# Designing an antibody Fv against a FeoA-like protein

The target is the ferrous iron transporter FeoA-like domain-containing protein from unclassified Gammaproteobacteria.

Target sequence: MTLAELKKDQKARIKKINLENPNMIRLMILGLVEDAEIGFISASLGGDPIEFDLYGSAISLRKSEAQEFQVEII

Starting Fv: VH: EVQLVESGGVVVQPGGSLRLSCAASGFTFGISAMSWVRQAPGKGLEWVSLILGGGDSTYYADSVKGRFTISRDNSKNSLYLQMSSLRAEDTALYYCASRSYTIRPGYYKVDEVWGKGTTVTVSS VL: DIQMTQSPSSLSASVGDRVTITCQASQVVDSFLNWYQQKPGKAPKLLIYDADTLQTGVPSRFSGSGSGTDFTFTISSLQPEDIATYYCQQIKSTTRTFGPGTKVDIK

Folding the sequences together gives this model.
């Protein structure tokens, strides 16, 4: 599943990242790397952008960005 | 230069305790998950423990659960393994390992870095 | 824990030969499988991650395939510097178990 499919009360671990997408560099600097644990906070109207918890910090991703992260529910 | 350096391996008696250290340099330590992996003389690799970048999520092999504690200090770029109730079967070369991220505008590199290991011998 | 097996436990081949190593997981690990090379007296080196993706700087004679429980590692043309022990590792679960290793020698 992808990070874009994460729902309320779910937490996931990042398993794979699409490294061919140059926009991933910014997200990886923020800590969105393999093995990072990330939680769902909320989604805006229309489901985009999506807000996540990364180690106590809130980060906002476009749905298209979140789709680049393959995750596993933990 | 991306580097991991383990230290603290010595000869110790059964039932003893020991803390291993791993010093990291040349990569963004605080976002990387870190592992301890051991290799007994003449044997294969055995995964020991994992700690995630936030430092709160820790995982252990069944063979060490309850006896070993992994921790990290991101301000010192350091990883630790506190070992207690040591047994003869814990005798091994202990490696630390991590995914390393080199990130700059228009470029990134993802690799895996291992130290050279530190030897723990549990013997009477 | 997910148990990993490898076959064969050792092999000898000539320079230029195709070498194939298999790895099997006791549970489904999808594509979350790494292959490592360890030369005598050295730390392991990651060659392949995600079952089939070459790590940066790894020669193209190395390849991996498979998904689920059955995985294959191939050296298309064995070179003298490829003498090593090769390990698979699953990273599906948080207990990231290694296979027992396959020793590769030149005859």
């Amino acid at each position: 599943m992808t990070l874009a499919e994460l729902k309320k009360d779910q937490k996931a671990r990042i398993k794979k990242i699409n490294l061919e997408n140059p926009n991933m560099i910014r997200l990886m600097i923020l800590g969105l790397v393999e093995d990072a644990e990330i939680g769902f906070i909320s989604a805006s109207l229309g489901g985009d952008p999506i807000e996540f918890d990364l180690y106590g910090s809130a980060i906002s991703l476009r749905k298209s960005e979140a789709q680049e992260f393959q995750v596993e529910i933990i | 230069e991306v580097q991991l350096v383990e230290s603290g391996g010595v000869v110790v008696q059964p039932g003893g305790s020991l803390r291993l250290s791993c010093a990291a340099s040349g990569f963004t330590f605080g976002i990387s998950a870190m592992s301890w992996v051991r290799q007994a003389p003449g044997k294969g690799l055995e995964w020991v423990s994992l700690i995630l970048g936030g430092g709160d999520s820790t995982y252990y092999a069944d063979s060490v659960k309850g006896r070993f504690t992994i921790s990290r200090d991101n301000s010192k770029n350091s990883l630790y393994l506190q070992m207690s109730s040591l047994r003869a079967e814990d005798t091994a070369l202990y490696y630390c390992a991590s995914r390393s991220y080199t990130i700059r505008p228009g470029y990134y590199k993802v690799d895996e870095v291992w130290g050279k290991g530190t030897t723990v011998t549990v013997s009477s | 824990d997910i148990q990993m097996t490898q076959s064969p436990s050792s092999l000898s081949a000539s320079v230029g030969d195709r070498v194939t190593i298999t790895c099997q997981a006791s549970q489904v690990v999808d594509s979350f499988l790494n292959w490592y090379q360890q030369k005598p007296g050295k730390a392991p080196k990651l060659l392949i991650y995600d079952a089939d993706t070459l790590q940066t700087g790894v020669p193209s004679r190395f390849s991996g395939s498979g998904s689920g429980t059955d995985f294959t590692f191939t050296i298309s043309s064995l070179q003298p510097e490829d003498i090593a022990t090769y390990y698979c590792q699953q990273i599906k679960s948080t207990t990231r178990t290694f296979g027992p290793g396959t020793k590769v020698d030149i005859k």

All structures and binding effects described here are computed predictions, not experimental findings.

## The heavy-chain loops and L:Phe32

The first candidate puts aspartate in place of H:Arg99 in CDR-H3 and alanine in place of L:Phe32 in CDR-L1. (H: and L: mark the binder's heavy and light chains, each numbered sequentially.) Predicted binding is reduced, so the starting design remains the reference, the best design so far.

H:Arg99 forms a salt bridge with target Glu34, and L:Phe32 rests against target Lys15. The candidate cannot be placed reliably, but charge repulsion and loss of the ring are both plausible costs.

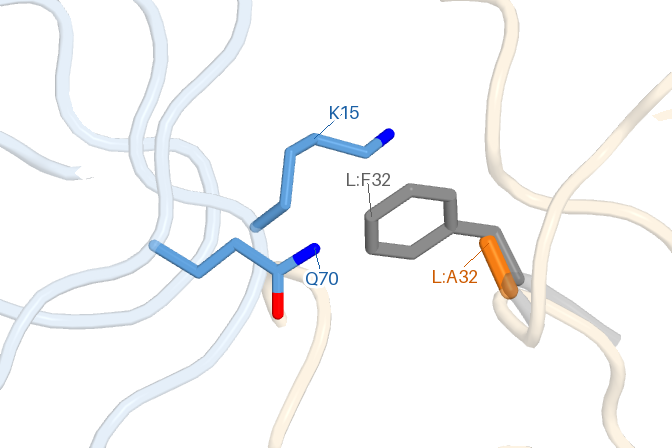
Alanine in place of L:Phe32, overlaid on the earlier pose near target Lys15 and Gln70, with the old side chain gray, the new one orange and target residues blue. Only one of the repeated predictions is pictured each time, with dashes for its possible hydrogen bonds; the text counts only contacts that most of the models share.

With glycine in place of H:Ala33 in CDR-H1 and leucine in place of H:Ser57 in CDR-H2, the Fv is expected to bind more loosely. The alanine touches target Asp35, and the serine hydrogen-bonds to target Glu37. The new pose is uncertain, though glycine offers no side chain and leucine no hydroxyl.

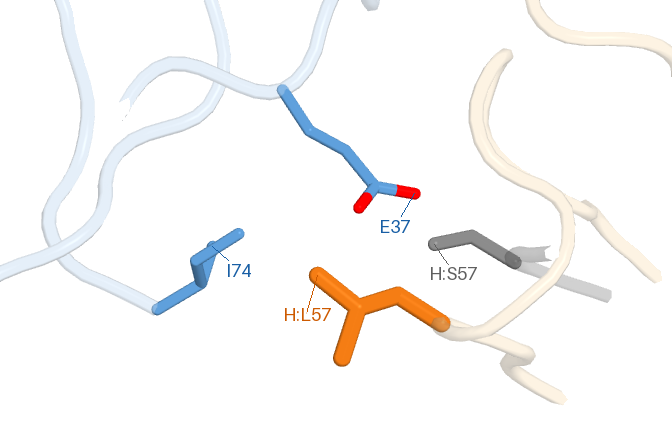
Leucine in place of H:Ser57, with target Glu37 and Ile74.

Valine in place of H:Ile103 in CDR-H3, together with isoleucine in place of L:Phe32, looks like a step backward in the prediction. H:Ile103 lies against the target's helical Met28 and Ile29. A shorter side chain here, or the missing ring beside target Lys15, may loosen the fit, but no dependable pose shows which.

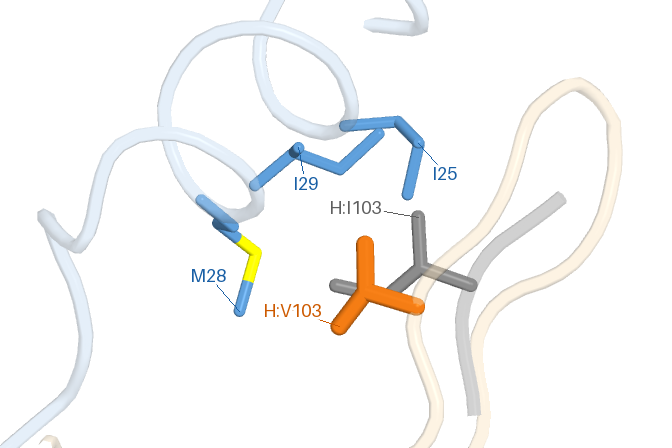
Valine in place of H:Ile103, with target Ile25, Met28 and Ile29.

The binder next takes alanine in place of H:Gly53 in CDR-H2 and leucine in place of H:Tyr108 in CDR-H3. What follows is a predicted gain, and this becomes the reference.

The added methyl meets target Tyr55, which glycine only grazes. Leucine gives up the tyrosine's packing against target Leu19 and its hydrogen bond to that backbone, but keeps target Ile25 and adds Met28. Either change could improve the nonpolar fit.

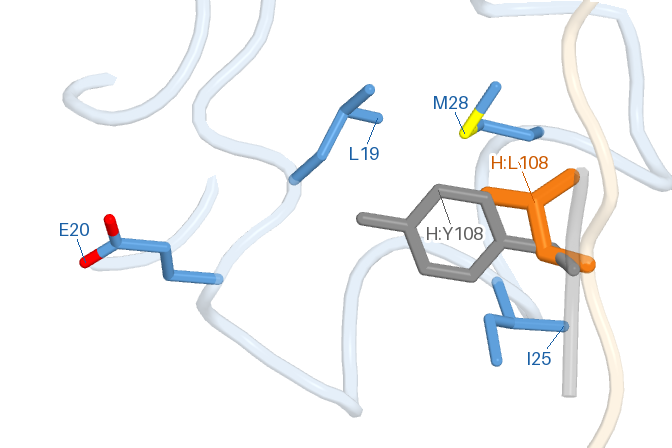
Leucine in place of H:Tyr108, with target Leu19, Glu20, Ile25 and Met28.

Predicted binding after placing histidine at H:Ser57 and threonine at H:Ile103 is greatly reduced, and both changes are dropped. No trustworthy pose emerges. Histidine may be too bulky to reproduce the serine's bond to target Glu37, while threonine brings a polar hydroxyl toward the nonpolar target Met28 and Ile29.

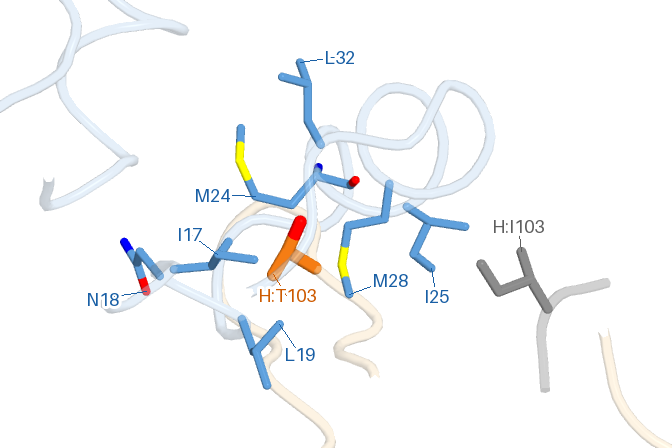
Threonine in place of H:Ile103, overlaid on the earlier pose, with target residues including Leu19, Ile25 and Met28.

## The charged surface around target Glu34 and Lys15

With arginine in place of H:Val110 in CDR-H3 and tyrosine in place of L:Lys92 in CDR-L3, the Fv is predicted to bind more tightly. Both changes enter the reference.

Valine scarcely reaches the target, whereas arginine lies along target Leu19 and pairs with Glu34. Tyrosine keeps the backbone hydrogen bond to target Lys15 but surrenders the salt bridge to Glu72, and hydrogen bonds from H:Tyr59 and L:Ile91 also disappear. The arginine's contacts may outweigh these losses, although neither change is tested alone.

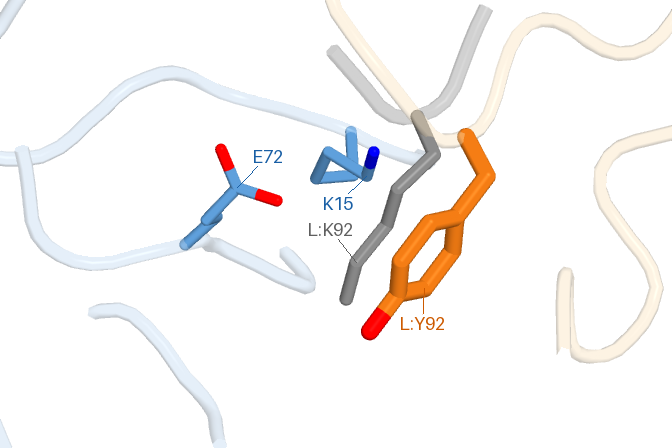
Tyrosine in place of L:Lys92, with target Lys15 and Glu72.

A candidate with asparagine in place of H:Ala33, tyrosine in place of L:Phe32 and valine in place of L:Thr94 in CDR-L3 looks like a setback in the model and is set aside.

Locally, asparagine hydrogen-bonds to target Asp35 and the Glu34 backbone, tyrosine stays against target Lys15, and valine meets target Arg13. However, CDR-H2 loses contacts with target Glu37 and Tyr55, which may cost more than the new ones return.

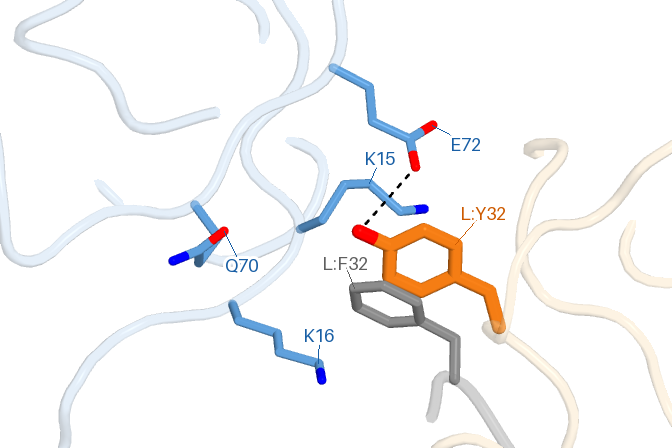
Tyrosine in place of L:Phe32, with target Lys15, Lys16, Gln70 and Glu72.

The binder is then given serine in place of H:Arg104 in CDR-H3 and, again, valine in place of L:Thr94. No net effect is predicted, and the reference stands. Serine, like arginine, only brushes target Ile25. Valine makes fuller contact with target Arg13, without evident benefit in this pairing.

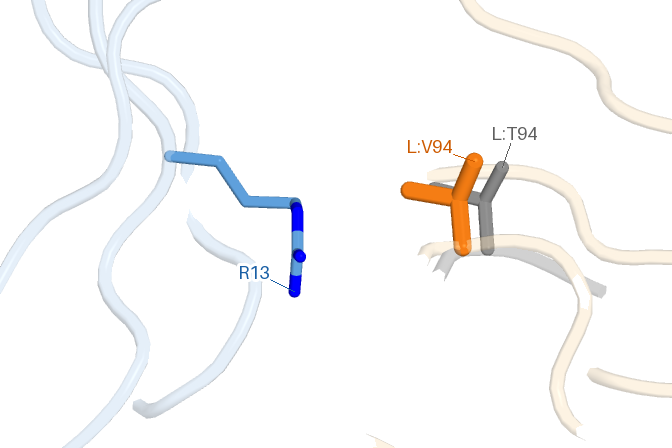
Valine in place of L:Thr94, with target Arg13.

Computed binding with arginine in place of H:Leu52 in CDR-H2, plus methionine in place of H:Arg104 and isoleucine in place of H:Gly106 in CDR-H3, is reduced. None is kept.

Leucine sits against target Asp35 and Glu37; arginine instead hydrogen-bonds to the former's backbone and forms a salt bridge with the latter. The CDR-H3 changes remain peripheral. The pose shifts and H:Ala33, H:Ala53 and H:Ser57 lose contacts, suggesting that a complementary charge need not compensate for a disturbed fit.

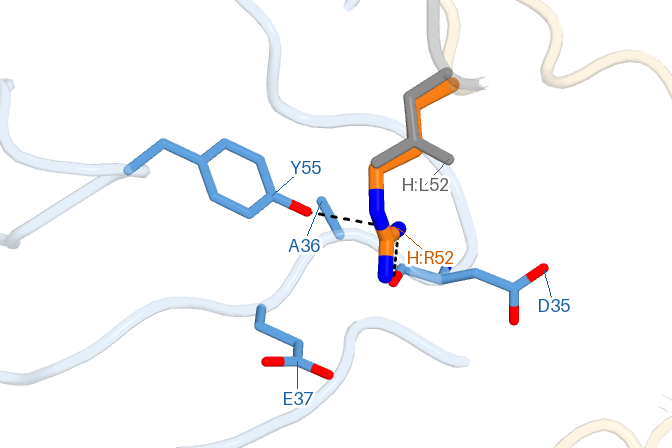
Arginine in place of H:Leu52, with the old binder overlaid on the new pose beside target Asp35, Ala36, Glu37 and Tyr55.

## Target Glu72 and the helical patch

With isoleucine in place of H:Gly30 in CDR-H1, alanine in place of H:Ser100 in CDR-H3 and asparagine in place of L:Asp30 in CDR-L1, tighter binding is expected. This candidate becomes the reference.

None of the old residues holds a steady contact. Asparagine now hydrogen-bonds to target Glu72, which an aspartate would tend to repel. The isoleucine just grazes target Ile29, and the alanine stays clear. The pose also shifts, bringing H:Ile31 onto target Met28 and Ile29, so the credit cannot go to one change.

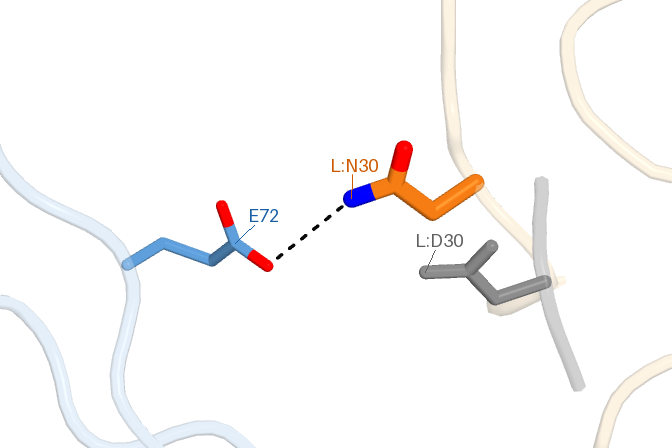
Asparagine in place of L:Asp30, with target Glu72.

Restoring tyrosine in place of H:Leu108 looks like a large step backward in predicted binding, so leucine stays. Both residues contact target Leu19, Ile25 and Met28, but the backbone-to-backbone hydrogen bond that leucine by now makes with Leu19 is lost. The pose moves, and H:Ile31 leaves target Met28 and Ile29. The larger ring probably prevents the loop from seating as before.

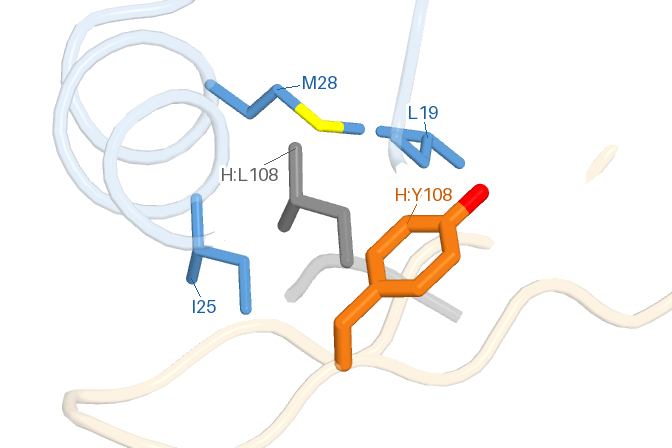
Tyrosine in place of H:Leu108, with the old binder overlaid on the new pose beside target Leu19, Ile25 and Met28.

The binder now receives only tyrosine in place of L:Phe32. Modelled binding is enhanced, and the change is carried forward. The ring still lies against target Lys15 and Lys16, and now also touches and hydrogen-bonds to Glu72. Tyrosine appears to suit this site because it preserves the aromatic surface while adding a hydroxyl.

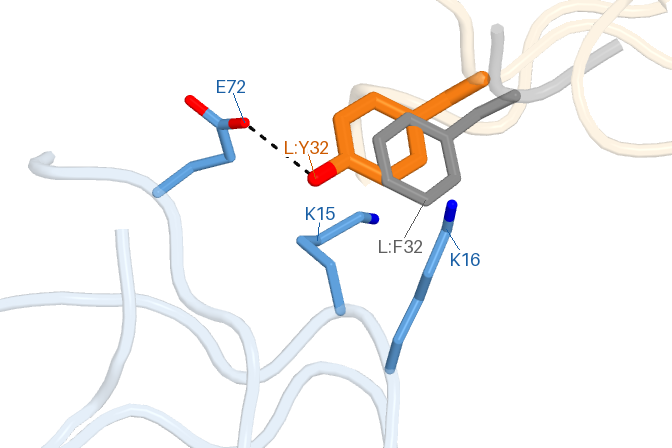
Tyrosine in place of L:Phe32, with target Lys15, Lys16 and Glu72.

## The target loops at Glu34 and Glu20

Predicted binding with asparagine in place of H:Ala33, this time alone, is improved, and the reference is updated. Alanine has no stable contact in the current pose, while the longer amide hydrogen-bonds to the backbone of target Glu34. Both this change and L:Tyr32 belong to an earlier losing candidate, so a combination's result need not apply to its parts in another background.

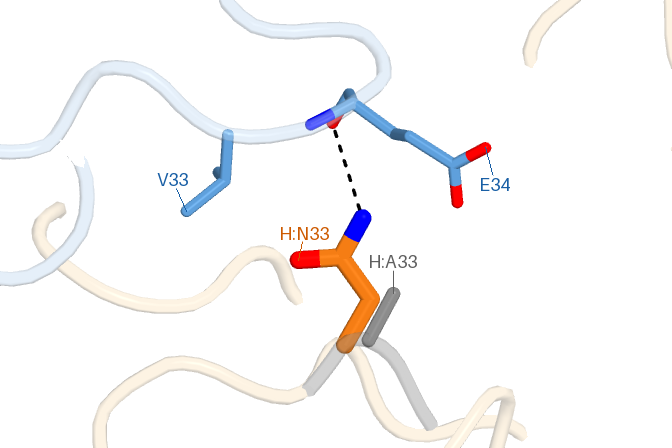
Asparagine in place of H:Ala33, with target Val33 and Glu34.

With tyrosine in place of H:Arg99 and threonine in place of L:Tyr92, the Fv is predicted to bind more loosely, and neither is retained. H:Tyr99 cannot replace the salt bridge and hardly meets target Glu34. L:Thr92 keeps the backbone bond to target Lys15 but loses the contact that the ring now makes with Glu72. Either loss could be responsible.

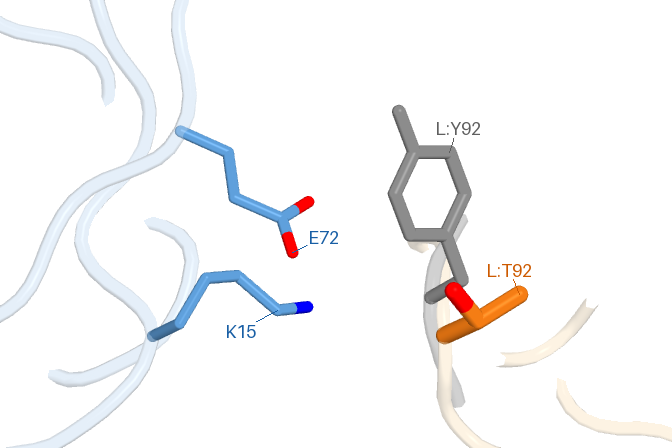
Threonine in place of L:Tyr92, with target Lys15 and Glu72.

Lysine in place of H:Tyr107 in CDR-H3 looks like a wash in the prediction, so tyrosine remains. Each rests against target Glu20, and the opposite charges produce no salt bridge, perhaps because water competes for them.

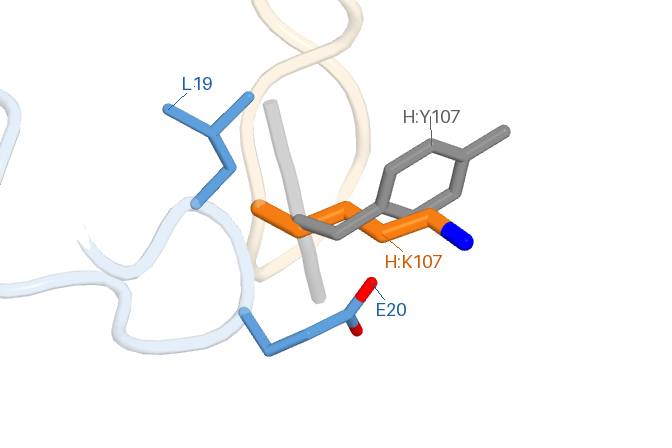
Lysine in place of H:Tyr107, with target Leu19 and Glu20.

The binder is changed by isoleucine in place of H:Thr28 in CDR-H1, with valine in place of H:Thr102 and asparagine in place of H:Arg110 in CDR-H3. No net effect is computed, and the reference stands.

The first two positions make no lasting contact before or after. Asparagine stays against target Leu19 but forfeits the salt bridge to Glu34. That bridge seems dispensable here, possibly because H:Arg99 already pairs with the same glutamate.

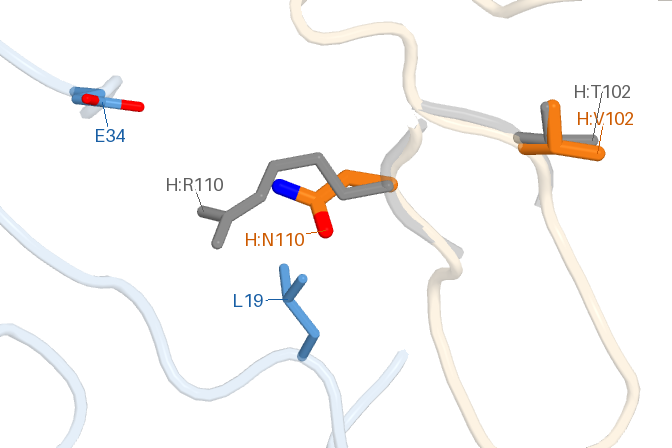
Asparagine in place of H:Arg110 and valine in place of H:Thr102, with target Leu19 and Glu34.

Expected binding with phenylalanine in place of H:Gly106 is essentially unchanged, and glycine is kept. Both only skim target Glu20 and Pro22, so the ring apparently finds little to bury itself against.

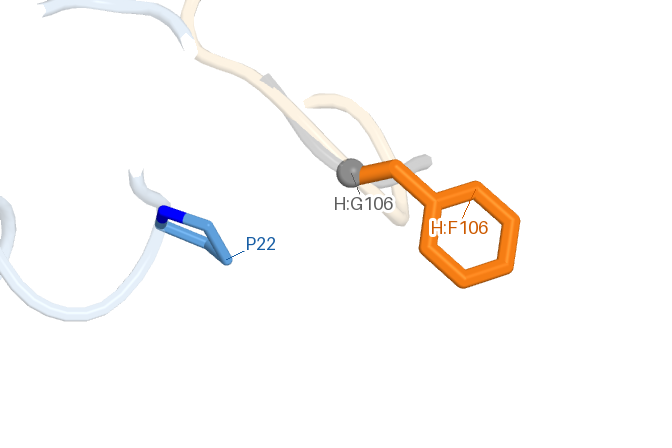
Phenylalanine in place of H:Gly106, with target Pro22.

## The interface as a whole

The best design carries the changes to H:Ile30, H:Asn33, H:Ala53, H:Ala100, H:Leu108, H:Arg110, L:Asn30, L:Tyr32 and L:Tyr92. It is predicted to bind far better than the starting Fv, with a confidently modelled interface.

Final Fv: VH: EVQLVESGGVVVQPGGSLRLSCAASGFTFIISNMSWVRQAPGKGLEWVSLILAGGDSTYYADSVKGRFTISRDNSKNSLYLQMSSLRAEDTALYYCASRAYTIRPGYLKRDEVWGKGTTVTVSS VL: DIQMTQSPSSLSASVGDRVTITCQASQVVNSYLNWYQQKPGKAPKLLIYDADTLQTGVPSRFSGSGSGTDFTFTISSLQPEDIATYYCQQIYSTTRTFGPGTKVDIK

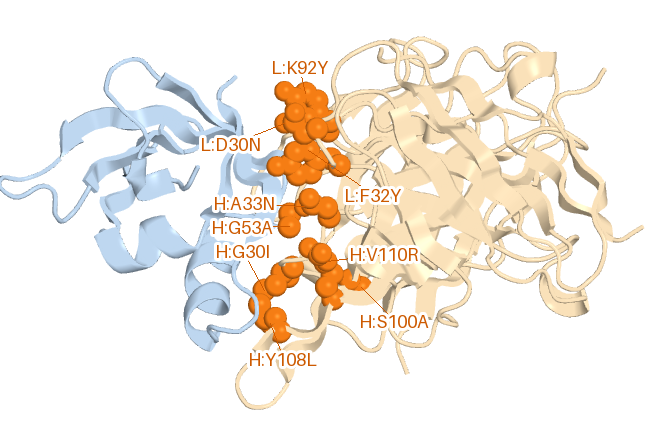
The final complex, with the target pale blue, the binder pale orange and side chains that differ from the start as orange spheres.

Over target Leu19, Ile25, Met28 and Ile29, the predictions favor hydrophobic cover from H:Ile31, H:Tyr101, H:Ile103 and H:Leu108. The clearest preference is for leucine over tyrosine at H:108, with its backbone bonded to target Leu19.

At target Glu34 and Asp35, they favor positive charges and hydrogen-bond donors: H:Arg99 and L:Arg96 supply salt bridges, and the H:Asn33 amide reaches the backbone. The extra charge of H:Arg110 appears optional.

Around target Lys15, Lys16 and Glu72, they favor the rings of L:Tyr32 and L:Tyr92 and the neutral amide of L:Asn30, alongside an acidic L:Asp50 and backbone bonds from CDR-L3.

Candidates that replace H:Arg99, shorten H:Ile103, remove the ring at L:32, or enlarge H:Leu52 or H:Ser57 are all predicted to bind worse, although each carries other changes too. Added bulk at H:Gly106 or charge at H:Tyr107 brings no predicted gain, and a new contact is best judged by what happens to the rest of the interface.